Biochemist: The target is an ankyrin repeat domain-containing protein from Enterobacteriaceae, possibly just one domain: MDLVMSLLQKGLLEKALDLAISESFFNATSPDGIKNALKAGYDINAVHNNGDNALFSCRTLEAMDCLLSYGINIHHINGHGRNALFHQKKPEILKKLIELGLDTSHTDTNGYTCIFEHYRNAEGLTELINAGCDINHIDKKGRNILFLPLSPEVLSVAIDAGCNVNQIDHSGKGFIDNVYDYELHDIILSHIDRFDRRTLHVDFCNLDSAFFLYYLTEHGFKIELNKGYFTI

The starting binder is a nanobody, numbered sequentially rather than by an antibody scheme: EVQLVESGGGLVQTGGSLRLSCTASGSIADFSYMGWYRQVPGTQYELVAGINALRDADYEDSVKGRFTISRDNAKNTLYLQMNSLKPEDTGMYYCAGRNALTSRWSWGQGTQVTVSS

A model of the two together, with the target as the first chain:
């Protein structure tokens, strides 16, 4: 009995240590976590979660500089065809990656550029725009960043940067055809003069959407509901 | 911190179907990527299926055509429809999501899928 419990406790301890080393390497906040993982036999270019190396997920410039000093591959491409600009969120980290020469126009397997991952990150998106990222980039399905579930702050940043509010995807829809967030409705209406009048192809309508769609008809839009998906 | 809770696992015969659900305590619209991962005994975690915020899905080759991932932001739920199940699909299935603002991952506790001959 005691021997079996000792072996189980030992196995659990080794697993807990492996998890702690992995966390301190891939989510490093300081050089110590990186150095300890390397001492434990980690490859500087080790990958986790869909093929990300530690450059994708380190949390501070200090940690990133440490990774660089050990020769991490700065041009690493993950399992979705992405570089670190897609996943790093802090403006100071994004700025450093750009200075290191990461390609701001790189596209992933869906034809996205890094700006598509910053749809909730107004500060990061602003840094990428200032670095020359194309706010009007179109993915493989004809969509720009506006088709994402944006934060209100990001929608304002994108409009102010000249994002094409009239982009139509390959299915014939624009981003306003199916917008459900109340705060986005108010921002859209405040910029209504920038929108081409057209027929919207709406898949779903609830009460908040109905008010938004009503105001759009008062501004010269036409509404076509997909009968198979209409609910109230 | 958003919590993910899986359900819908169980025992099924070869050729059967199961539907896994993953319900979030907050909004899944905050996840730029969500996925189902499995651990087959004696192996590492593998991505089974993933889906991004634009609903573009990707699948492991061995499940293509049999499994379908979907996300319903209104219900804060991620689904995996598993058809034509094989004994090789047996394992613990985990729901995971990457936060769009922080890039940090949230993981569920897992649900067991067992496919009998």
């Amino acid at each position: 009995m005691d021997l079996v419990m000792s072996l189980l406790q030992k196995g659990l301890l080794e697993k807990a240590l492996d998890l702690a080393i992995s966390e301190s390497f891939f989510n490093a906040t300081s050089p110590d976590g990186i150095k300890n993982a390397l001492k434990a036999g980690y490859d500087i270019n080790a990958v986790h979660n869909n093929g990300d190396n530690a450059l994708f997920s380190c949390r501070t410039l200090e940690a990133m500089d440490c990774l660089l000093s050990y020769g991490i591959n700065i041009h690493h491409i993950n399992g979705h065809g992405r570089n670190a600009l897609f996943h790093q969120k802090k403006p100071e980290i994004l700025k450093k990656l750009i200075e290191l020469g990461l390609d701001t126009s790189h596209t992933d397997t869906n034809g996205y550029t890094c700006i598509f991952e910053h749809y909730r990150n107004a500060e990061g998106l602003t840094e990428l725009i200032n670095a020359g990222c194309d706010i009007n980039h179109i993915d493989k399905k004809g969509r720009n960043i506006l088709f994402l579930p944006l934060s209100p702050e990001v929608l304002s940043v994108a409009i102010d940067a000249g994002c094409n509010v009239n982009q139509i995807d390959h299915s014939g829809k624009g981003f306003i055809d199916n917008v459900y967030d109340y705060e986005l409705h108010d921002i859209i209406l405040s910029h209504i003069d920038r929108f081409d009048r057209r027929t919207l192809h709406v898949d779903f309508c609830n009460l908040d959407s109905a008010f938004f769609l009503y105001y759009l008809t008062e501004h010269g839009f036409k509404i076509e509901l997909n009968k198979g998906y209409f609910t109230i | 911190e958003v919590q993910l809770v899986e359900s819908g696992g169980g025992l099924v015969q070869t050729g059967g179907s199961l539907r896994l659900s993953c319900t979030a305590s907050g909004s899944i619209a905050d996840f730029s990527y969500m996925g189902w991962y499995r651990q087959v005994p004696g192996t590492q975690y593998e991505l089974v299926a993933g889906i991004n915020a634009l609903r573009d899905a990707d699948y492991e080759d061995s499940v293509k055509g049999r499994f379908t991932i979907s996300r319903d932001n209104a219900k804060n739920t991620l689904y995996l429809q598993m058809n034509s199940l094989k004994p090789e699909d047996t394992g613990m299935y985990y729901c995971a999501g990457r936060n769009a603002l922080t890039s940090r991952w949230s993981w569920g506790q897992g649900t067991q899928v067992t496919v009998s001959s």

How does it sit?

Structural biologist: All three CDRs meet target helices and loops. CDR1 lies against the target's Tyr119 and Arg120, CDR2 against Tyr112, Arg143 and nearby hydrophobic residues, and CDR3 reaches Glu23, His87 and Glu117. Every structure and outcome here is computed, with no lab measurement behind it.

Biochemist: Characterise the binding outcome of S32L+R104H.

Structural biologist: Severely impaired binding is predicted. In CDR1, leucine keeps contact with the target's Tyr119 but cannot make serine's hydrogen bond to Glu117. In CDR3, histidine gives up arginine's salt bridge to the target's Glu23 and hydrogen-bonds to Arg59. Either edit could be responsible, and neither is kept.

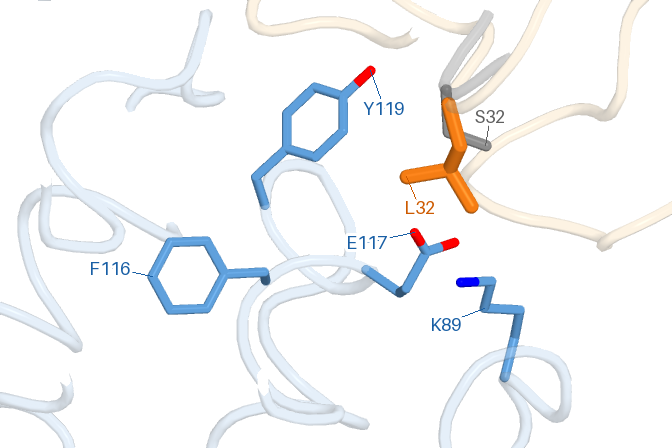
S32L near the target's Glu117 and Tyr119, with the old side chain gray, the new one orange and target residues blue. Here and below, any dashes link polar atoms that lie close in one sampled model; the description keeps to bonds found in a majority of the models.

Biochemist: What's Y33V+R104Y likely to do to binding?

Structural biologist: Likely very little. Valine in CDR1 loses tyrosine's packing on the target's His80, while Tyr104 trades the Glu23 salt bridge for a hydrogen bond to Arg59. The binder's Ser32 loses its contacts, but framework Ala74 picks up the target's Tyr180 and Phe204. Gains may offset losses; the starting design stays.

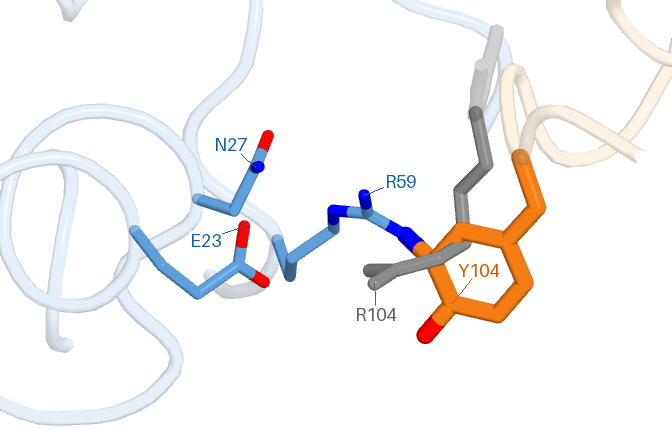
R104Y beside the target's Glu23, Asn27 and Arg59.

Biochemist: Would the W105L mutant outcompete the running best for the target?

Structural biologist: No, it is predicted to lose. This CDR3 tryptophan rests on the target's Asn49, which the smaller leucine hardly reaches. Hydrogen bonds from the binder's Ser32 and Tyr37 also vanish, so the broad ring may help seat the nanobody.

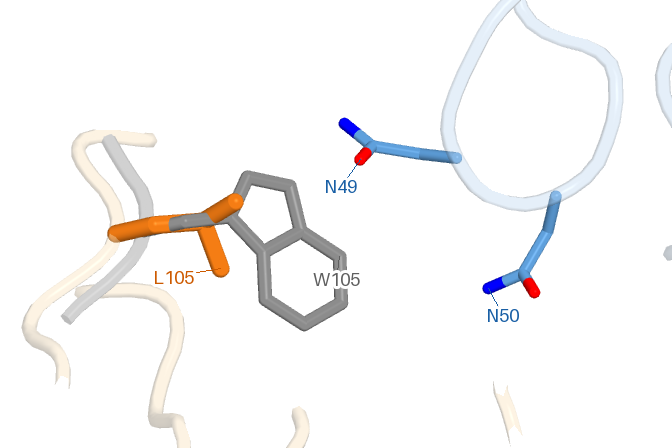
W105L beside the target's Asn49 and Asn50.

Biochemist: Does S103K damage the interface?

Structural biologist: Yes, binding likely suffers badly. Ser103 in CDR3 hydrogen-bonds to the backbone of the target's His87. With lysine, the complex cannot be placed reliably, so I can only infer that a long, charged chain fits poorly where a small hydroxyl sat.

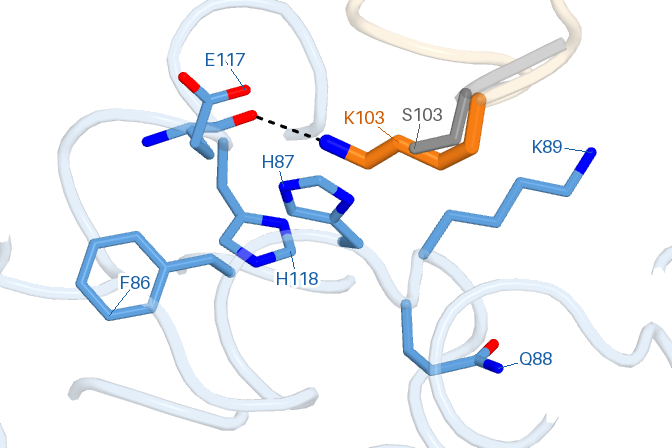
S103K near the target's His87, Lys89 and Glu117.

Biochemist: Briefly, what is the expected effect of L54H?

Structural biologist: It is expected to diminish binding sharply. Leu54 in CDR2 nestles among the target's Tyr112, Phe116, Arg143, Phe147 and Leu148. The mutant has no dependable modelled position; a polar ring presumably suits this largely hydrophobic pocket poorly.

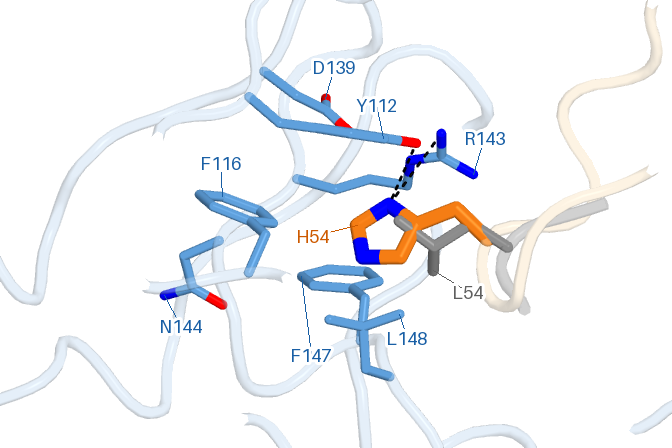
L54H among the target's Tyr112, Phe116, Arg143, Phe147 and Leu148.

Biochemist: How would you characterise A53P?

Structural biologist: Improved binding is predicted, making this the running best. Alanine in CDR2 touches the target's Tyr119 and Pro149. Proline keeps both and adds Leu148, although the binder's Leu54 slips off Phe116. The ring probably fills this nonpolar patch better and may stiffen the loop.

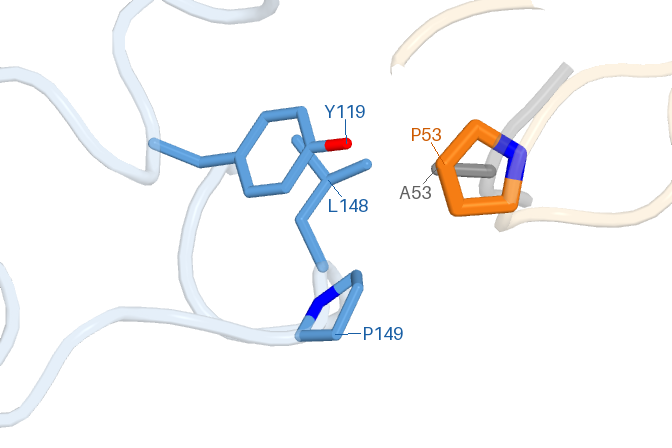
A53P beside the target's Tyr119, Leu148 and Pro149.

Biochemist: What's N52Y likely to do?

Structural biologist: Likely weaken binding greatly. Asn52 in CDR2 hydrogen-bonds to the target's Tyr112, and tyrosine on this background yields no trustworthy arrangement of the complex. There are no new contacts to explain why.

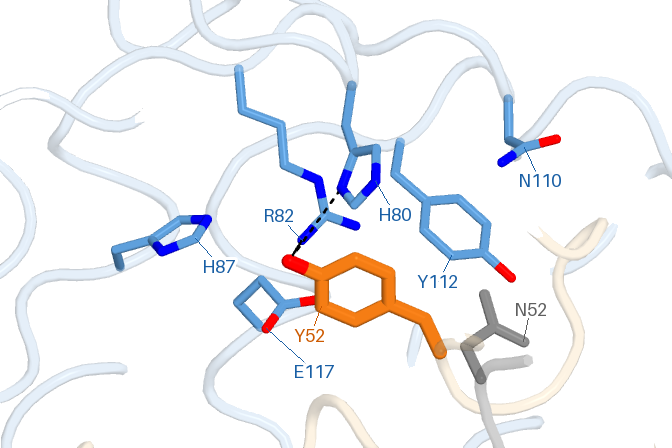
N52Y near the target's His80, Asn110 and Tyr112.

Biochemist: Would R98Y outcompete the running best?

Structural biologist: Plausibly not; they are predicted to be evenly matched. Arg98 in CDR3 lies against the target's His87 and forms a salt bridge with Glu117, but sits near the like-charged Arg82. Tyrosine makes no lasting contact. CDR1 loses some contacts, while the binder's Leu54, Ala74 and Leu101 gain others, perhaps compensating. Arginine stays.

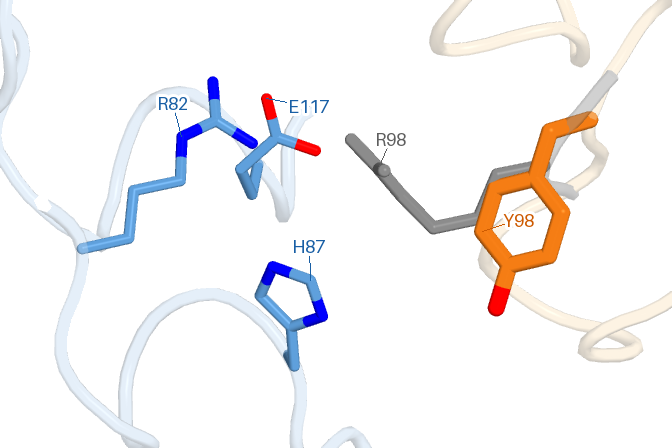
R98Y near the target's Arg82, His87 and Glu117.

Biochemist: Is Y33T damaging to the interface?

Structural biologist: Yes, binding likely suffers heavily. Threonine loses the ring's packing on the target's His80, and the binder's Asp58 loses a hydrogen bond that the running best makes to that histidine. Yet valine here was tolerated alongside R104Y, before A53P, so the cost of losing the ring may depend on context.

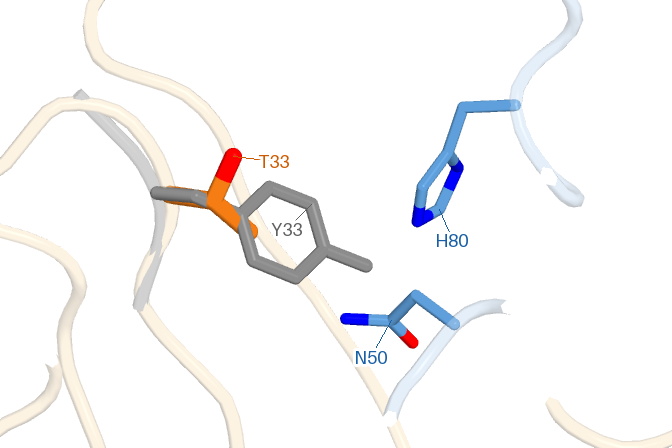
Y33T near the target's Asn50 and His80.

Biochemist: What effect do you expect from D58T?

Structural biologist: I expect much weaker binding. The CDR2 aspartate hydrogen-bonds to the target's His80, whereas threonine holds on to nothing. A carboxylate probably offers the histidine a better-placed partner.

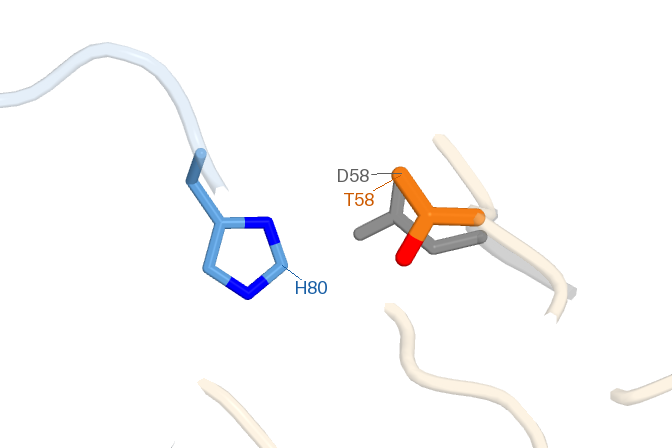
D58T beside the target's His80.

Biochemist: Characterise the outcome of R98F.

Structural biologist: Impaired binding is predicted. Like tyrosine, phenylalanine gives up the target's His87 and Glu117, but no compensating contacts appear, and the binder's Ala100 and Leu101 lose packing on Arg120 and Asn121. The lost salt bridge alone cannot explain this, since R98Y lost it too.

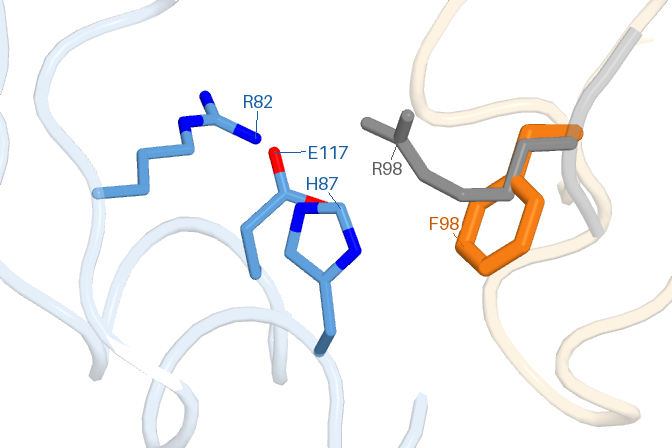
R98F near the target's Arg82, His87 and Glu117.

Biochemist: What's F31P likely to do to binding?

Structural biologist: Likely diminish it greatly. Phe31 in CDR1 makes a backbone hydrogen bond to the target's Tyr119, which proline scarcely contacts. Proline lacks an amide hydrogen and restricts the backbone, either of which could matter. The binder's Pro53, Ala100 and Leu101 also lose packing, despite gains at Trp105 and Trp107.

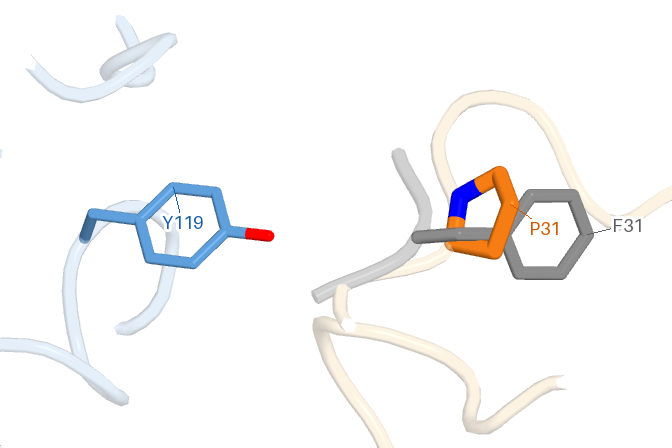
F31P beside the target's Tyr119.

Biochemist: Would the A29D mutant outcompete the running best?

Structural biologist: Yes, it is predicted to, and it joins A53P in the running best. Ala29 in CDR1 now rests on the target's Pro149. Aspartate keeps that contact and adds a backbone hydrogen bond to Tyr119, probably securing the loop. The target's nearby Arg120 might welcome the charge, though no new salt bridge appears.

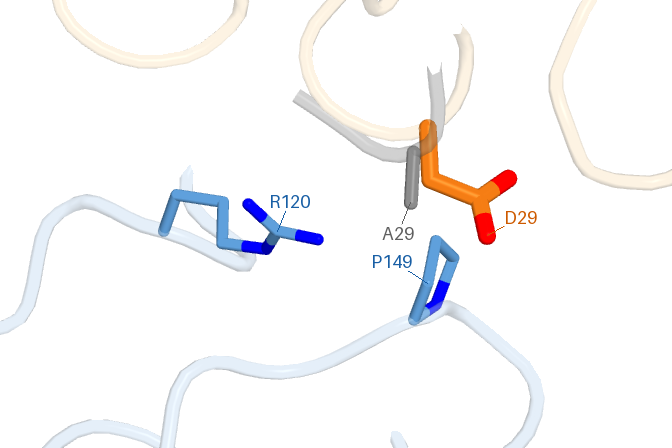
A29D near the target's Arg120 and Pro149.

Biochemist: Does N52Y+A57T damage the interface?

Structural biologist: No, it likely benefits binding, and both edits are carried forward. Tyr52 replaces asparagine's hydrogen bond to the target's Tyr112 with packing, and hydrogen-bonds to His80, while the binder's Tyr33 loses its own bond there. The binder's Leu54 regains Phe116. Position 57, also in CDR2, has no persistent target contact before or after. N52Y alone fared badly, so Thr57, Asp29 or both may help accommodate the ring; the contacts don't show how.

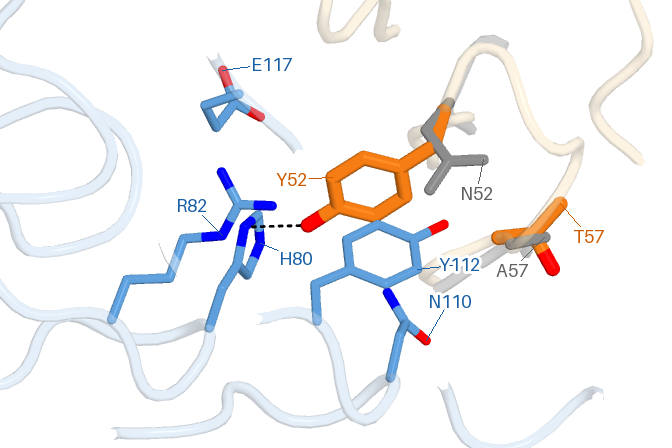
N52Y+A57T near the target's His80, Arg82 and Tyr112.

Biochemist: In short, what is the expected effect of D56A?

Structural biologist: It is expected to diminish binding, so aspartate stays. Asp56 in CDR2 forms salt bridges with the target's Lys141 and Arg143, hydrogen-bonds to Tyr112 and touches Asn110. Alanine keeps almost none of this, and the binder's Leu54 loses some packing. Those attractions apparently outweigh repulsion from the target's Asp139.

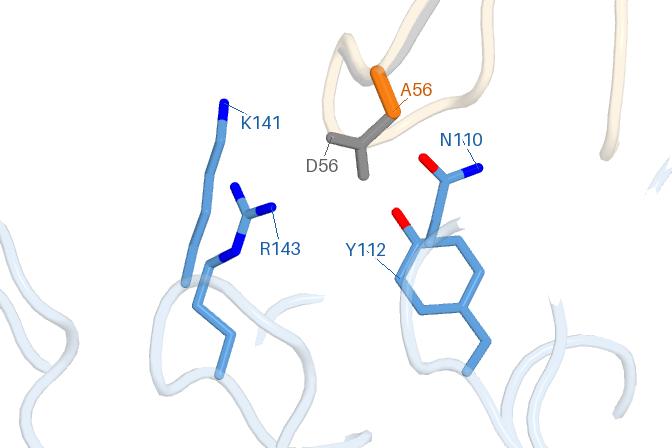
D56A near the target's Asn110, Tyr112, Lys141 and Arg143.

Biochemist: Which design comes out best overall?

Structural biologist: A29D+N52Y+A53P+A57T, which has a confidently modelled interface and is predicted to bind far better than the start: EVQLVESGGGLVQTGGSLRLSCTASGSIDDFSYMGWYRQVPGTQYELVAGIYPLRDTDYEDSVKGRFTISRDNAKNTLYLQMNSLKPEDTGMYYCAGRNALTSRWSWGQGTQVTVSS

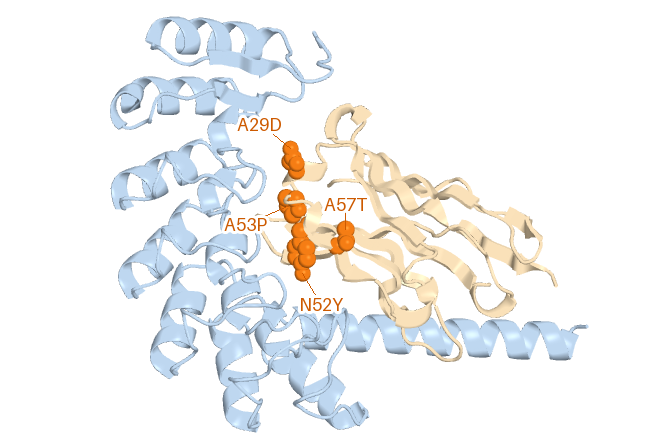
The final complex, with the target pale blue, the binder pale orange and side chains that differ from the start as orange spheres.

Biochemist: So what does this target want from a binder?

Structural biologist: The predictions favor a CDR2 with Pro53 and Leu54 against the hydrophobic patch around the target's Leu148, Asp56 facing Lys141 and Arg143, and Asp58 bonding to His80. Tyr52 is favored only in the company of Thr57 and Asp29.

In CDR1, they favor backbone hydrogen bonds from Asp29 and Phe31 to the target's Tyr119, with Tyr33 against His80. In CDR3, they favor small, polar Ser103 and bulky Trp105, although the latter's direct contact is absent from the final model. The salt bridges of the binder's Arg98 and Arg104 look negotiable, depending on the replacement and its context.

The predictions argue against binder histidine at 54, lysine at 103, proline at 31, threonine at 33 or 58, phenylalanine at 98, leucine at 105, alanine at 56, and the S32L+R104H pair.